The starting design is an 81-residue minibinder that sits against a DNA primase from Chromatiaceae, holding on with two helices and its C-terminal tail.

The target sequence: MTTTPTKIYLAWLLRDAGTVELCHMGERGPLGIAWLDDVDQLLAQARDKAKTGNLFTTLHRIDPAALRDYIAEQRQVDPRKQPRTPDQAVTRFTRLFFDFDPVRPKGASSTDAELADAEIRAKGLRDKLLALDWPMPLTAMSGNGWHLQYRTALPNTLETTEQLRAIYQGLHGELSDDVVEFDRSVRNPARLCALYGSVKRKGQNAQDRPHRQSQCWIPSDWRQVHPRQVAALADYYARQPSTTRSNAAQAPQEPRTAVRVSGKGDYASLDVVRWFEAHDAYVGHLDGHKHGVRCPWSSEHSSPSPRSGSDSIIFEADGGWPGFHCHHAHCAGRDIRDVMRLWGDADAYCSSEFQPRRAA

The starting binder: MEKKDFERLLGELMEKLSKDIDEKIVEEVIDLLRENFDKKYKKNFDKNTDEQRMESLEQSAFVLTELIREGRPGEFDNYII

A model of the two together, with the target as the first chain:
């Protein structure tokens, strides 16, 4: 790993972030996690770890006390645990981070042509925002795609979360197609971003799909995107019906108008997504029949965050009952039946009435 | 932005850099920033406050200082746009 590009990037990053998480990611999860606030220390650890896996950092401002309390709590449950930064430990978004990922075979690095397609799309958005008097962003080739990072300062609040949701869903709908995807999932506060200057490793290192060293270009324009500019873009996309419906094609959301279950519902017909939405616990579609949700027992977690994104998964029914799974230690062994007992209203979200099997 | 205002900012930057950086390097950094006025700063600084202008010049000076110490000052455009 050449050190000068990474040193220059880290100096730019840390001016606003202060402390960042450095994550060394292997194929099965984190190999090492450290929180550092010094460019030279970060660079030394990155060089030490650069030969294997992938290197990432967080982008946004972390509260050291909140982080320390969270880690201590996690280690009370499991003393050897090395948790990642939780979203609730972030106090301020320092960047608007936009990630353009070319469509390609799963688990593969990009070709040069795929990468060029993402470059055109990213620079197209950059030009449009420049015309709206946004400052120039950091622009980066991330290894397999292209990034933009706009300097900003937004508090980690519900209002900001809803603004970013509108913006990222809108941009996803406007800028994604069968060639390039705008990644709407990168809006969470503790999001990992590639450490520019490091090698991005995905799949086999092949002549036409190589592992590439990432690269960035820092803007000479030091302006921030103002919160009013962020709010204006959020309002624009909130008023556009087509941009807010990008997930509808993947998870049909039809009103339940024809059938109301008055008695015990047939839980194979439970609309689990609508049910979690009604309890303000739905976060978003993941893939297939899987959706991210906030755990119904989040109040039992020592640091629950209603804005940290999903920490649990629901599975739509696929020939049987829908499912629920939470990875938190306090929730071990809990499933959809436990949620039914907790909330008590699942029958109202079933499209079919339970028909007991008759004795033969 | 007018060239005279840019030269004032370079004077302020030179004072800051000279506290910690060798005079010969500082002179080269300032010369290289001056050469980049039209390309990188003239238009963009119209929309910046003086504080933002100085922050930008400090970042650019950091990059140039690193490149000069490595014998590669001609690579500035590979890092700052």
């Amino acid at each position: 790993m050449t050190t000068t590009p990474t040193k220059i990037y880290l100096a730019w990053l840390l001016r606003d972030a202060g402390t960042v998480e450095l994550c060394h990611m292997g194929e099965r999860g984190p190999l090492g996690i450290a929180w550092l606030d010094d460019v030279d220390q970060l660079l030394a650890q990155a060089r030490d770890k650069a030969k294997t896996g992938n290197l990432f950092t967080t982008l946004h401002r972390i509260d050291p006390a909140a982080l320390r309390d969270y880690i201590a709590e996690q280690r009370q449950v499991d003393p050897r645990k090395q948790p990642r930064t939780p979203d609730q430990a972030v106090t301020r978004f320092t960047r608007l981070f936009f990630d353009f990922d070319p469509v390609r075979p799963k688990g593969a690095s990009s070709t040069d042509a795929e990468l060029a397609d993402a470059e055109i799309r990213a620079k197209g958005l950059r030009d449009k925002l420049l015309a709206l008097d946004w400052p120039m962003p950091l622009t980066a080739m991330s290894g397999n795609g292209w990034h933009l990072q706009y300097r900003t300062a937004l508090p980690n609040t519900l209002e900001t979360t809803e603004q970013l949701r509108a913006i990222y869903q809108g941009l996803h709908g406007e800028l994604s197609d069968d060639v390039v995807e705008f990644d709407r999932s990168v809006r969470n506060p503790a999001r990992l971003c590639a450490l520019y200057g490091s090698v991005k490793r995905k799949g086999q290192n092949a002549q036409d799909r190589p592992h590439r060293q990432s690269q960035c270009w820092i803007p000479s324009d030091w302006r921030q995107v103002h919160p009013r500019q962020v709010a204006a873009l959020a309002d624009y996309y909130a008023r556009q019906p087509s941009t807010t419906r990008s997930n509808a094609a993947q998870a049909p959301q039809e009103p339940r108008t024809a059938v109301r279950v008055s008695g015990k519902g047939d839980y194979a017909s439970l609309d689990v997504v609508r049910w979690f939405e009604a309890h303000d616990a739905y976060v978003g579609h993941l893939d297939g029949h899987k959706h991210g949700v906030r755990c119904p027992w989040s109040s039992e977690h020592s640091s629950p965050s209603p804005r940290s994104g999903s920490d649990s998964i629901i599975f739509e029914a696929d020939g049987g009952w829908p499912g629920f799974h939470c990875h938190h230690a306090h929730c071990a062994g809990r499933d959809i039946r436990d949620v039914m007992r907790l909330w008590g209203d699942a029958d109202a979200y079933c499209s079919s009435e339970f028909q007991p099997r008759r004795a033969a | 932005m007018e060239k005279k205002d840019f030269e004032r900012l370079l004077g302020e930057l030179m004072e800051k850099l000279s506290k910690d950086i060798d005079e010969k390097i500082v002179e080269e950094v300032i010369d290289l920033l001056r050469e980049n006025f039209d390309k990188k700063y003239k238009k963009n600084f119209d929309k910046n406050t003086d504080e933002q202008r100085m922050e930008s010049l400090e970042q650019s000076a950091f990059v140039l200082t690193e490149l000069i110490r490595e014998g590669r000052p001609g690579e500035f455009d590979n890092y700052i746009i």

The binder's third helix lies along the target helix carrying T4, K7, I8, A11 and W12. Its second helix meets the target loop around S220, and its tail pairs backbone to backbone with target I218 and S220. Nothing here has been assayed: every structure and every effect on binding is a model's prediction. Each variant makes one replacement in the parent, the best design up to that point.

True or false: the K40→D variant is predicted to bind less tightly than the parent? True. In the second helix, K40 makes a backbone hydrogen bond to target S220, which aspartate only grazes. Binder Y41 and N44 also lose touch with S220, so reversing the charge may shift this stretch of helix.

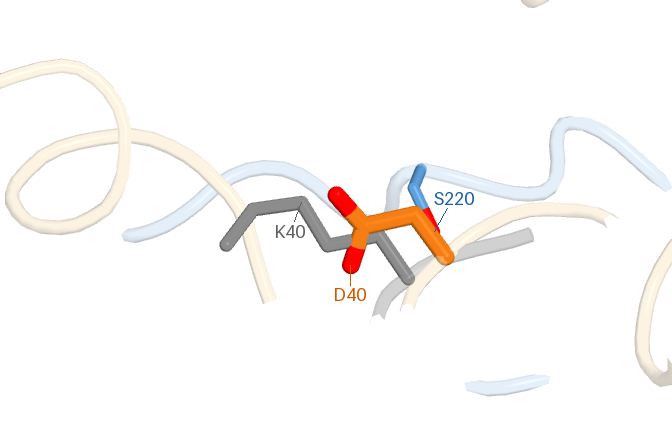
K40→D beside target S220, with the old side chain in gray, the new one in orange and the target in blue. Each close-up shows one of several predicted models, with close polar atoms joined by dashes; the text goes by what most predictions agree on, which may be fewer bonds.

Would F62→E be preferred over the parent for engaging the target? No, the parent is predicted to bind better. From the third helix, the phenylalanine ring rests on target K7, I8 and A11, while glutamate merely brushes A11. A charged group is probably a poor cover for this largely nonpolar patch.

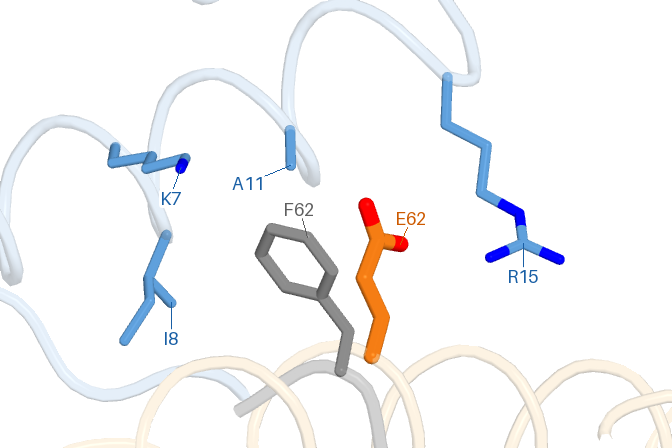
F62→E with target K7, I8, A11 and R15.

What's the verdict on S56→Q? Unfavorable, with weaker predicted binding. Glutamine keeps this third-helix position's hydrogen bond to the target S220 backbone and adds packing against S220 and W222. However, binder N44 and N48 lose their hydrogen bonds to the same loop, suggesting that the longer side chain crowds its neighbors.

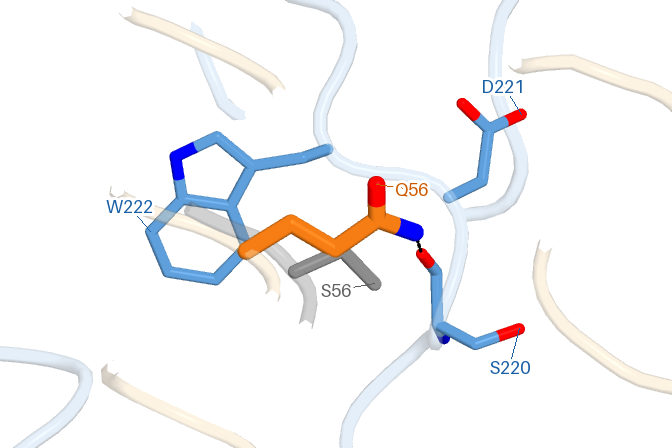
S56→Q with target S220, D221 and W222.

True or false: V63→R weakens predicted binding? True, and by a lot. The valine, in the third helix, nestles against target I8. With arginine the model cannot place the binder reliably, so there are no new contacts to read, but a long, charged side chain plausibly fits this hydrophobic spot badly.

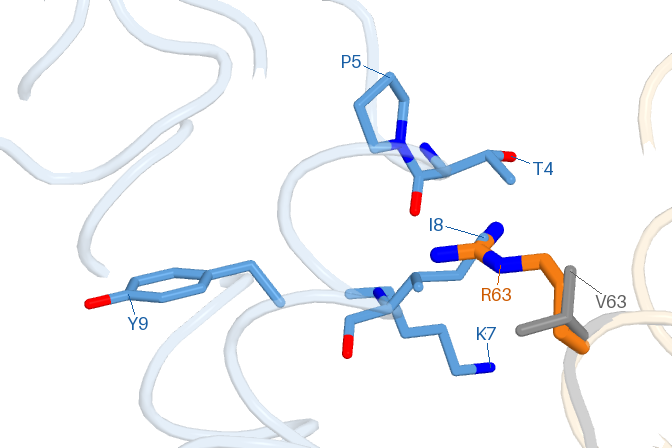
V63→R laid onto the parent's pose, with target T4, P5, K7, I8 and Y9.

Would the L67→P variant engage the target better? No, the parent is predicted to bind far better. L67 hardly reaches target T4, yet the variant has no dependable docked position. Proline lacks the backbone NH that a helix relies on, so the likely problem is distortion of the third helix.

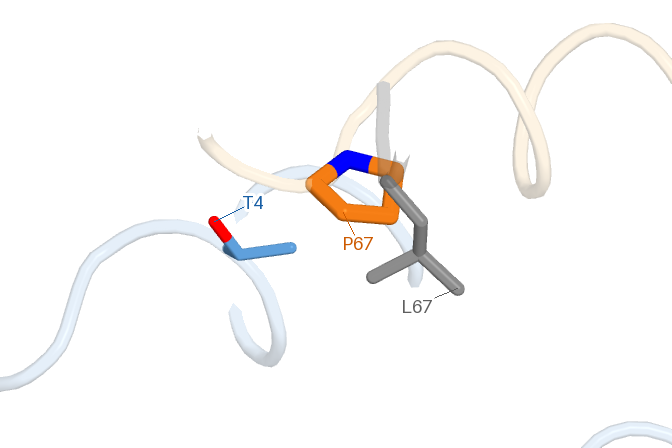
L67→P laid onto the parent's pose, near target T4.

What's the verdict on Q52→E? Very favorable: predicted binding improves greatly, and this variant becomes the parent. Like glutamine, the glutamate in the third helix lies against target R223, and it adds a hydrogen bond to the backbone of target Q224. A negative charge probably suits the neighboring arginine. Binder N48 and E55 also gain packing against target R223 and R15, respectively, while binder N44 loses its hydrogen bond to S220.

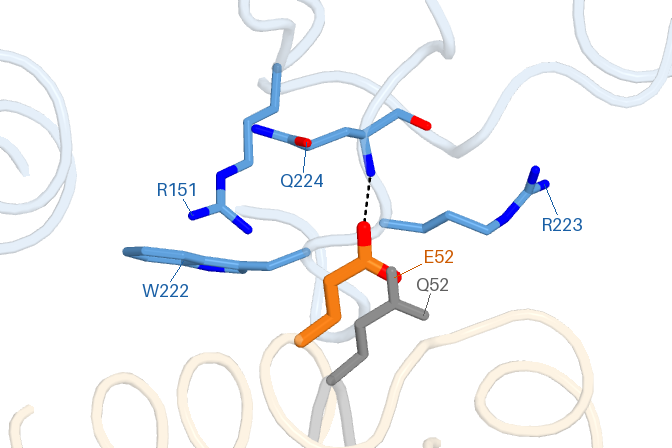
Q52→E with target R151, W222, R223 and Q224.

True or false: N44→V loosens the predicted hold on the target? False; it tightens it, and the valine is carried forward. Both side chains rest on target D221 from the second helix. Nearby contacts reshuffle, with binder E52 reaching target W222 and binder Q59 reaching target I218, while binder K40 and K47 lose some packing. A more hydrophobic side chain may sit better here, though the contacts offer no single explanation.

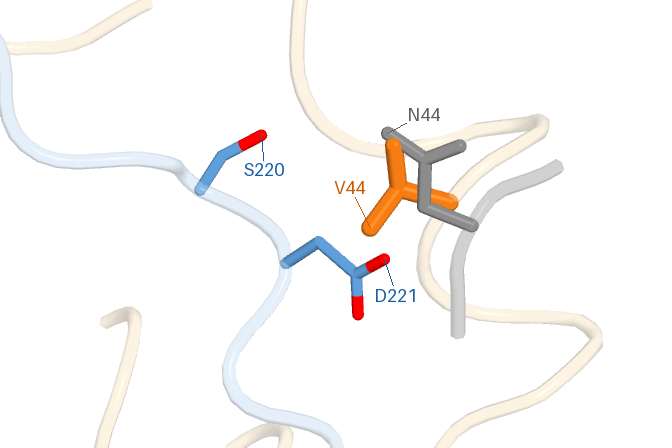
N44→V with target S220 and D221.

Would N48→Y be preferred over the parent? No, its computed binding is far weaker. N48, in the loop between the second and third helices, hydrogen bonds to target D221. Tyrosine keeps that bond, adds others to the backbone of target S220 and W222, and lies across D221 through R223. But binder E52 loses its packing against W222 and R223, and binder E55 its salt bridge with target R151. The ring seems to win its contacts by displacing its neighbors.

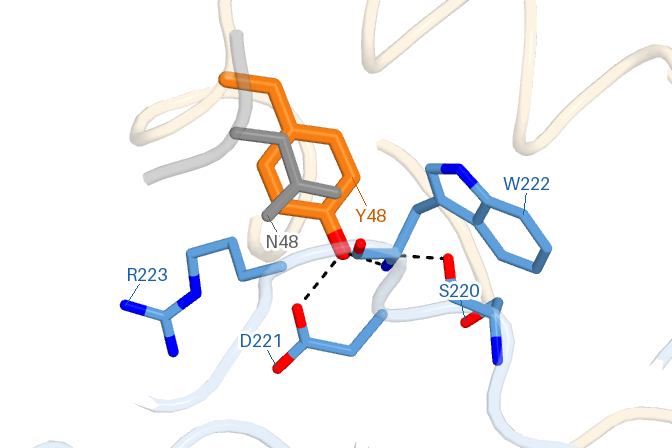
N48→Y with target S220, D221, W222 and R223.

What's the verdict on Y79→L? Strongly unfavorable, with much weaker predicted binding. This tail position keeps its backbone pairing with target I218, but leucine gives up the tyrosine's contacts with target P5 and I8. The ring's reach probably helps tie the tail to the target helix.

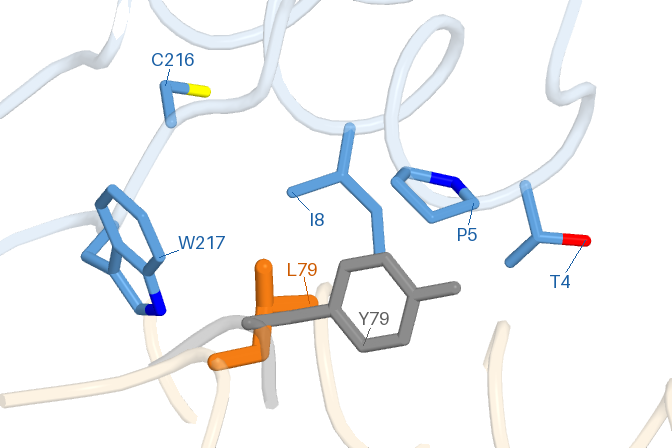
Y79→L with target T4, P5, I8, C216 and W217.

True or false: the E55→L variant is expected to bind less tightly? False; predicted binding is roughly equal, and the parent stays. Leucine preserves this third-helix position's packing against target R15 and W222 but cannot form the salt bridge with target R151. That bridge appears dispensable.

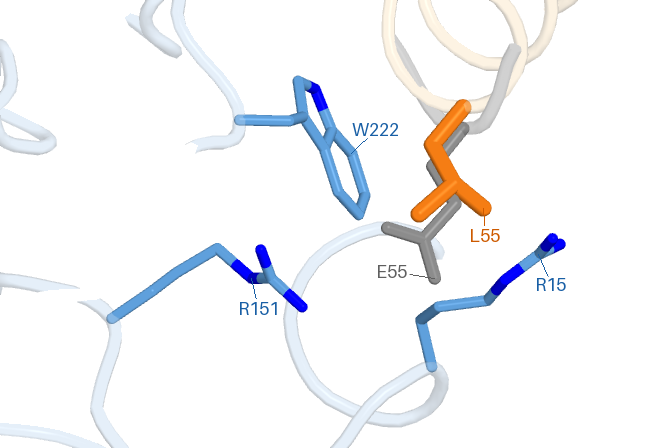
E55→L with target R15, R151 and W222.

Would V44→Y be the better choice for engaging the target? No; neither is predicted to bind better, so valine remains. Tyrosine still leans on target D221 and also reaches target M136. The position seems to have room for a ring without rewarding the extra contact.

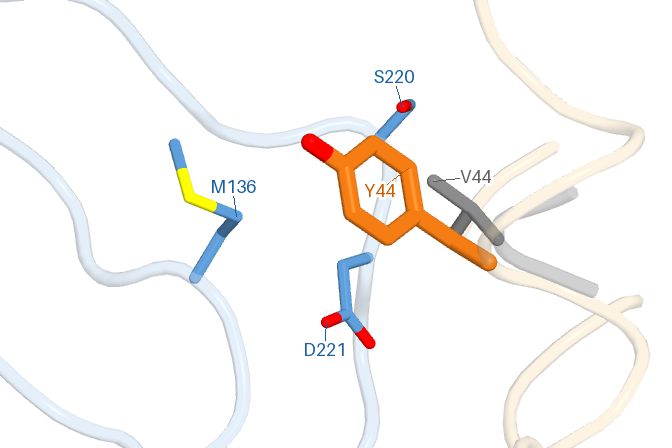
V44→Y with target M136, S220 and D221.

What's the verdict on E66→N? Unfavorable, with a large drop in predicted binding. In the third helix, E66 lies against target K7 and forms a salt bridge with it. With the shorter, neutral asparagine, the binder docks differently, and N66 instead hydrogen bonds to target K123 and touches target W217. The charge pair may help set the binder's position.

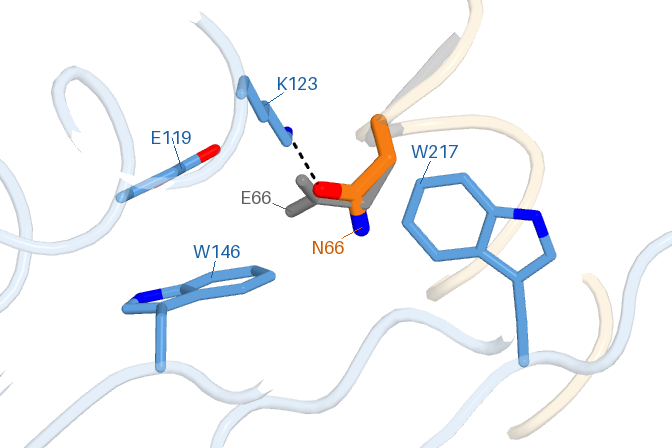
E66→N, with the parent laid onto the new pose beside target E119, K123, W146 and W217.

True or false: Q59→F is predicted to bind less tightly than the parent? False; modelled binding is tighter, and this variant becomes the parent. From the third helix, glutamine touches target W12, I218 and W222 and hydrogen bonds to the backbone of target I8. Phenylalanine gives up that bond, keeps the packing and extends it to I8 and A11. Filling this hydrophobic pocket apparently outweighs both the lost bond and a lost salt bridge between binder E58 and target R15.

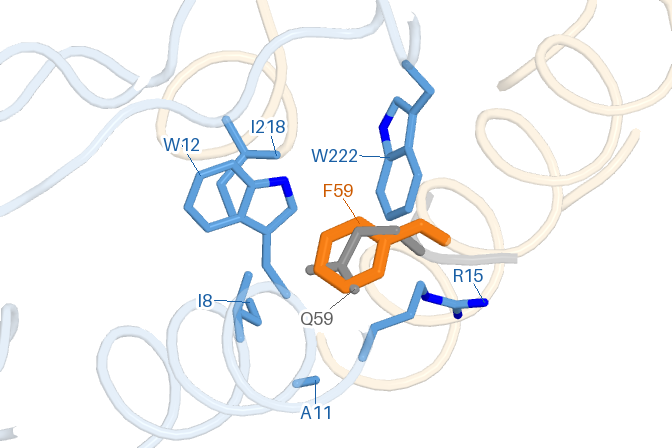
Q59→F with target I8, A11, W12, R15, I218 and W222.

Would E55→A be preferred over the parent? No; the two are predicted to bind about equally, and glutamate stays. In this parent E55 simply rests against target W222, and alanine does too. As with leucine, removing the charge seems to cost little.

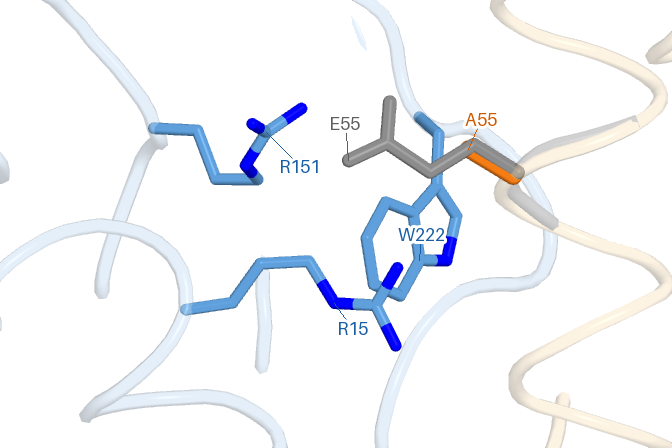
E55→A with target R15, R151 and W222.

What's the verdict on I81→V? Neutral: predicted binding is about the same, and isoleucine is kept. At the tip of the tail, either residue touches target W217 and pairs with the backbone of target I218 and S220. Those bonds come from the main chain, which may be why one carbon fewer hardly matters.

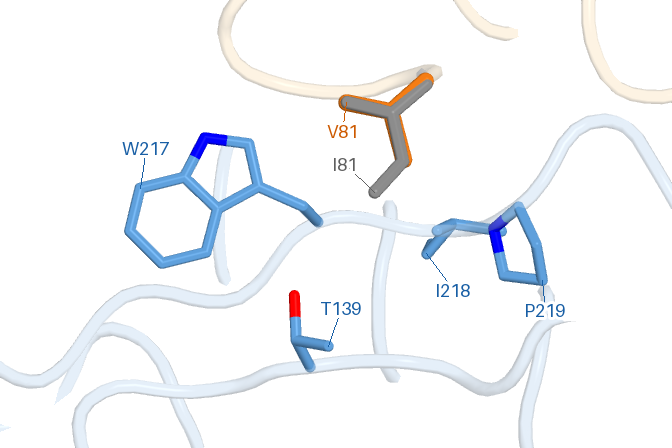
I81→V with target T139, W217, I218 and P219.

The best design overall carries Q52→E, N44→V and Q59→F. It is predicted to bind far better than the start, with a confidently modelled interface.

Its sequence: MEKKDFERLLGELMEKLSKDIDEKIVEEVIDLLRENFDKKYKKVFDKNTDEERMESLEFSAFVLTELIREGRPGEFDNYII

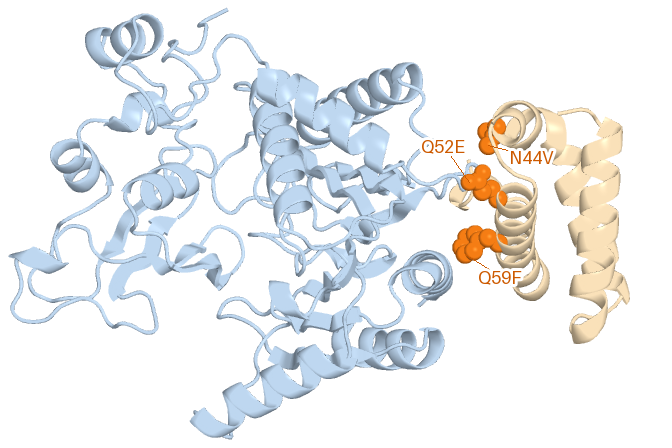
The whole final complex, with the target in pale blue, the binder in pale orange and the side chains from N44→V, Q52→E and Q59→F as orange spheres.

So what does this target want? The predictions favor hydrophobic cover for the target surface around I8, A11 and W12, supplied by aromatic rings at binder positions 59, 62 and 79 and a compact valine at 63. On either side they favor glutamates, at 66 facing target K7 and at 52 beside target R223. The tail supplies backbone pairing with target I218 and S220, with either isoleucine or valine at 81.

Along the target's S220 loop, the predictions favor keeping lysine at binder position 40 and small polar residues at 48 and 56. Position 44 does about equally well with valine or tyrosine, and 55 tolerates leucine or alanine. They argue against charge at 62 or 63, aspartate at 40, extra bulk at 48 or 56, proline at 67, and giving up either the acid at 66 or the ring at 79.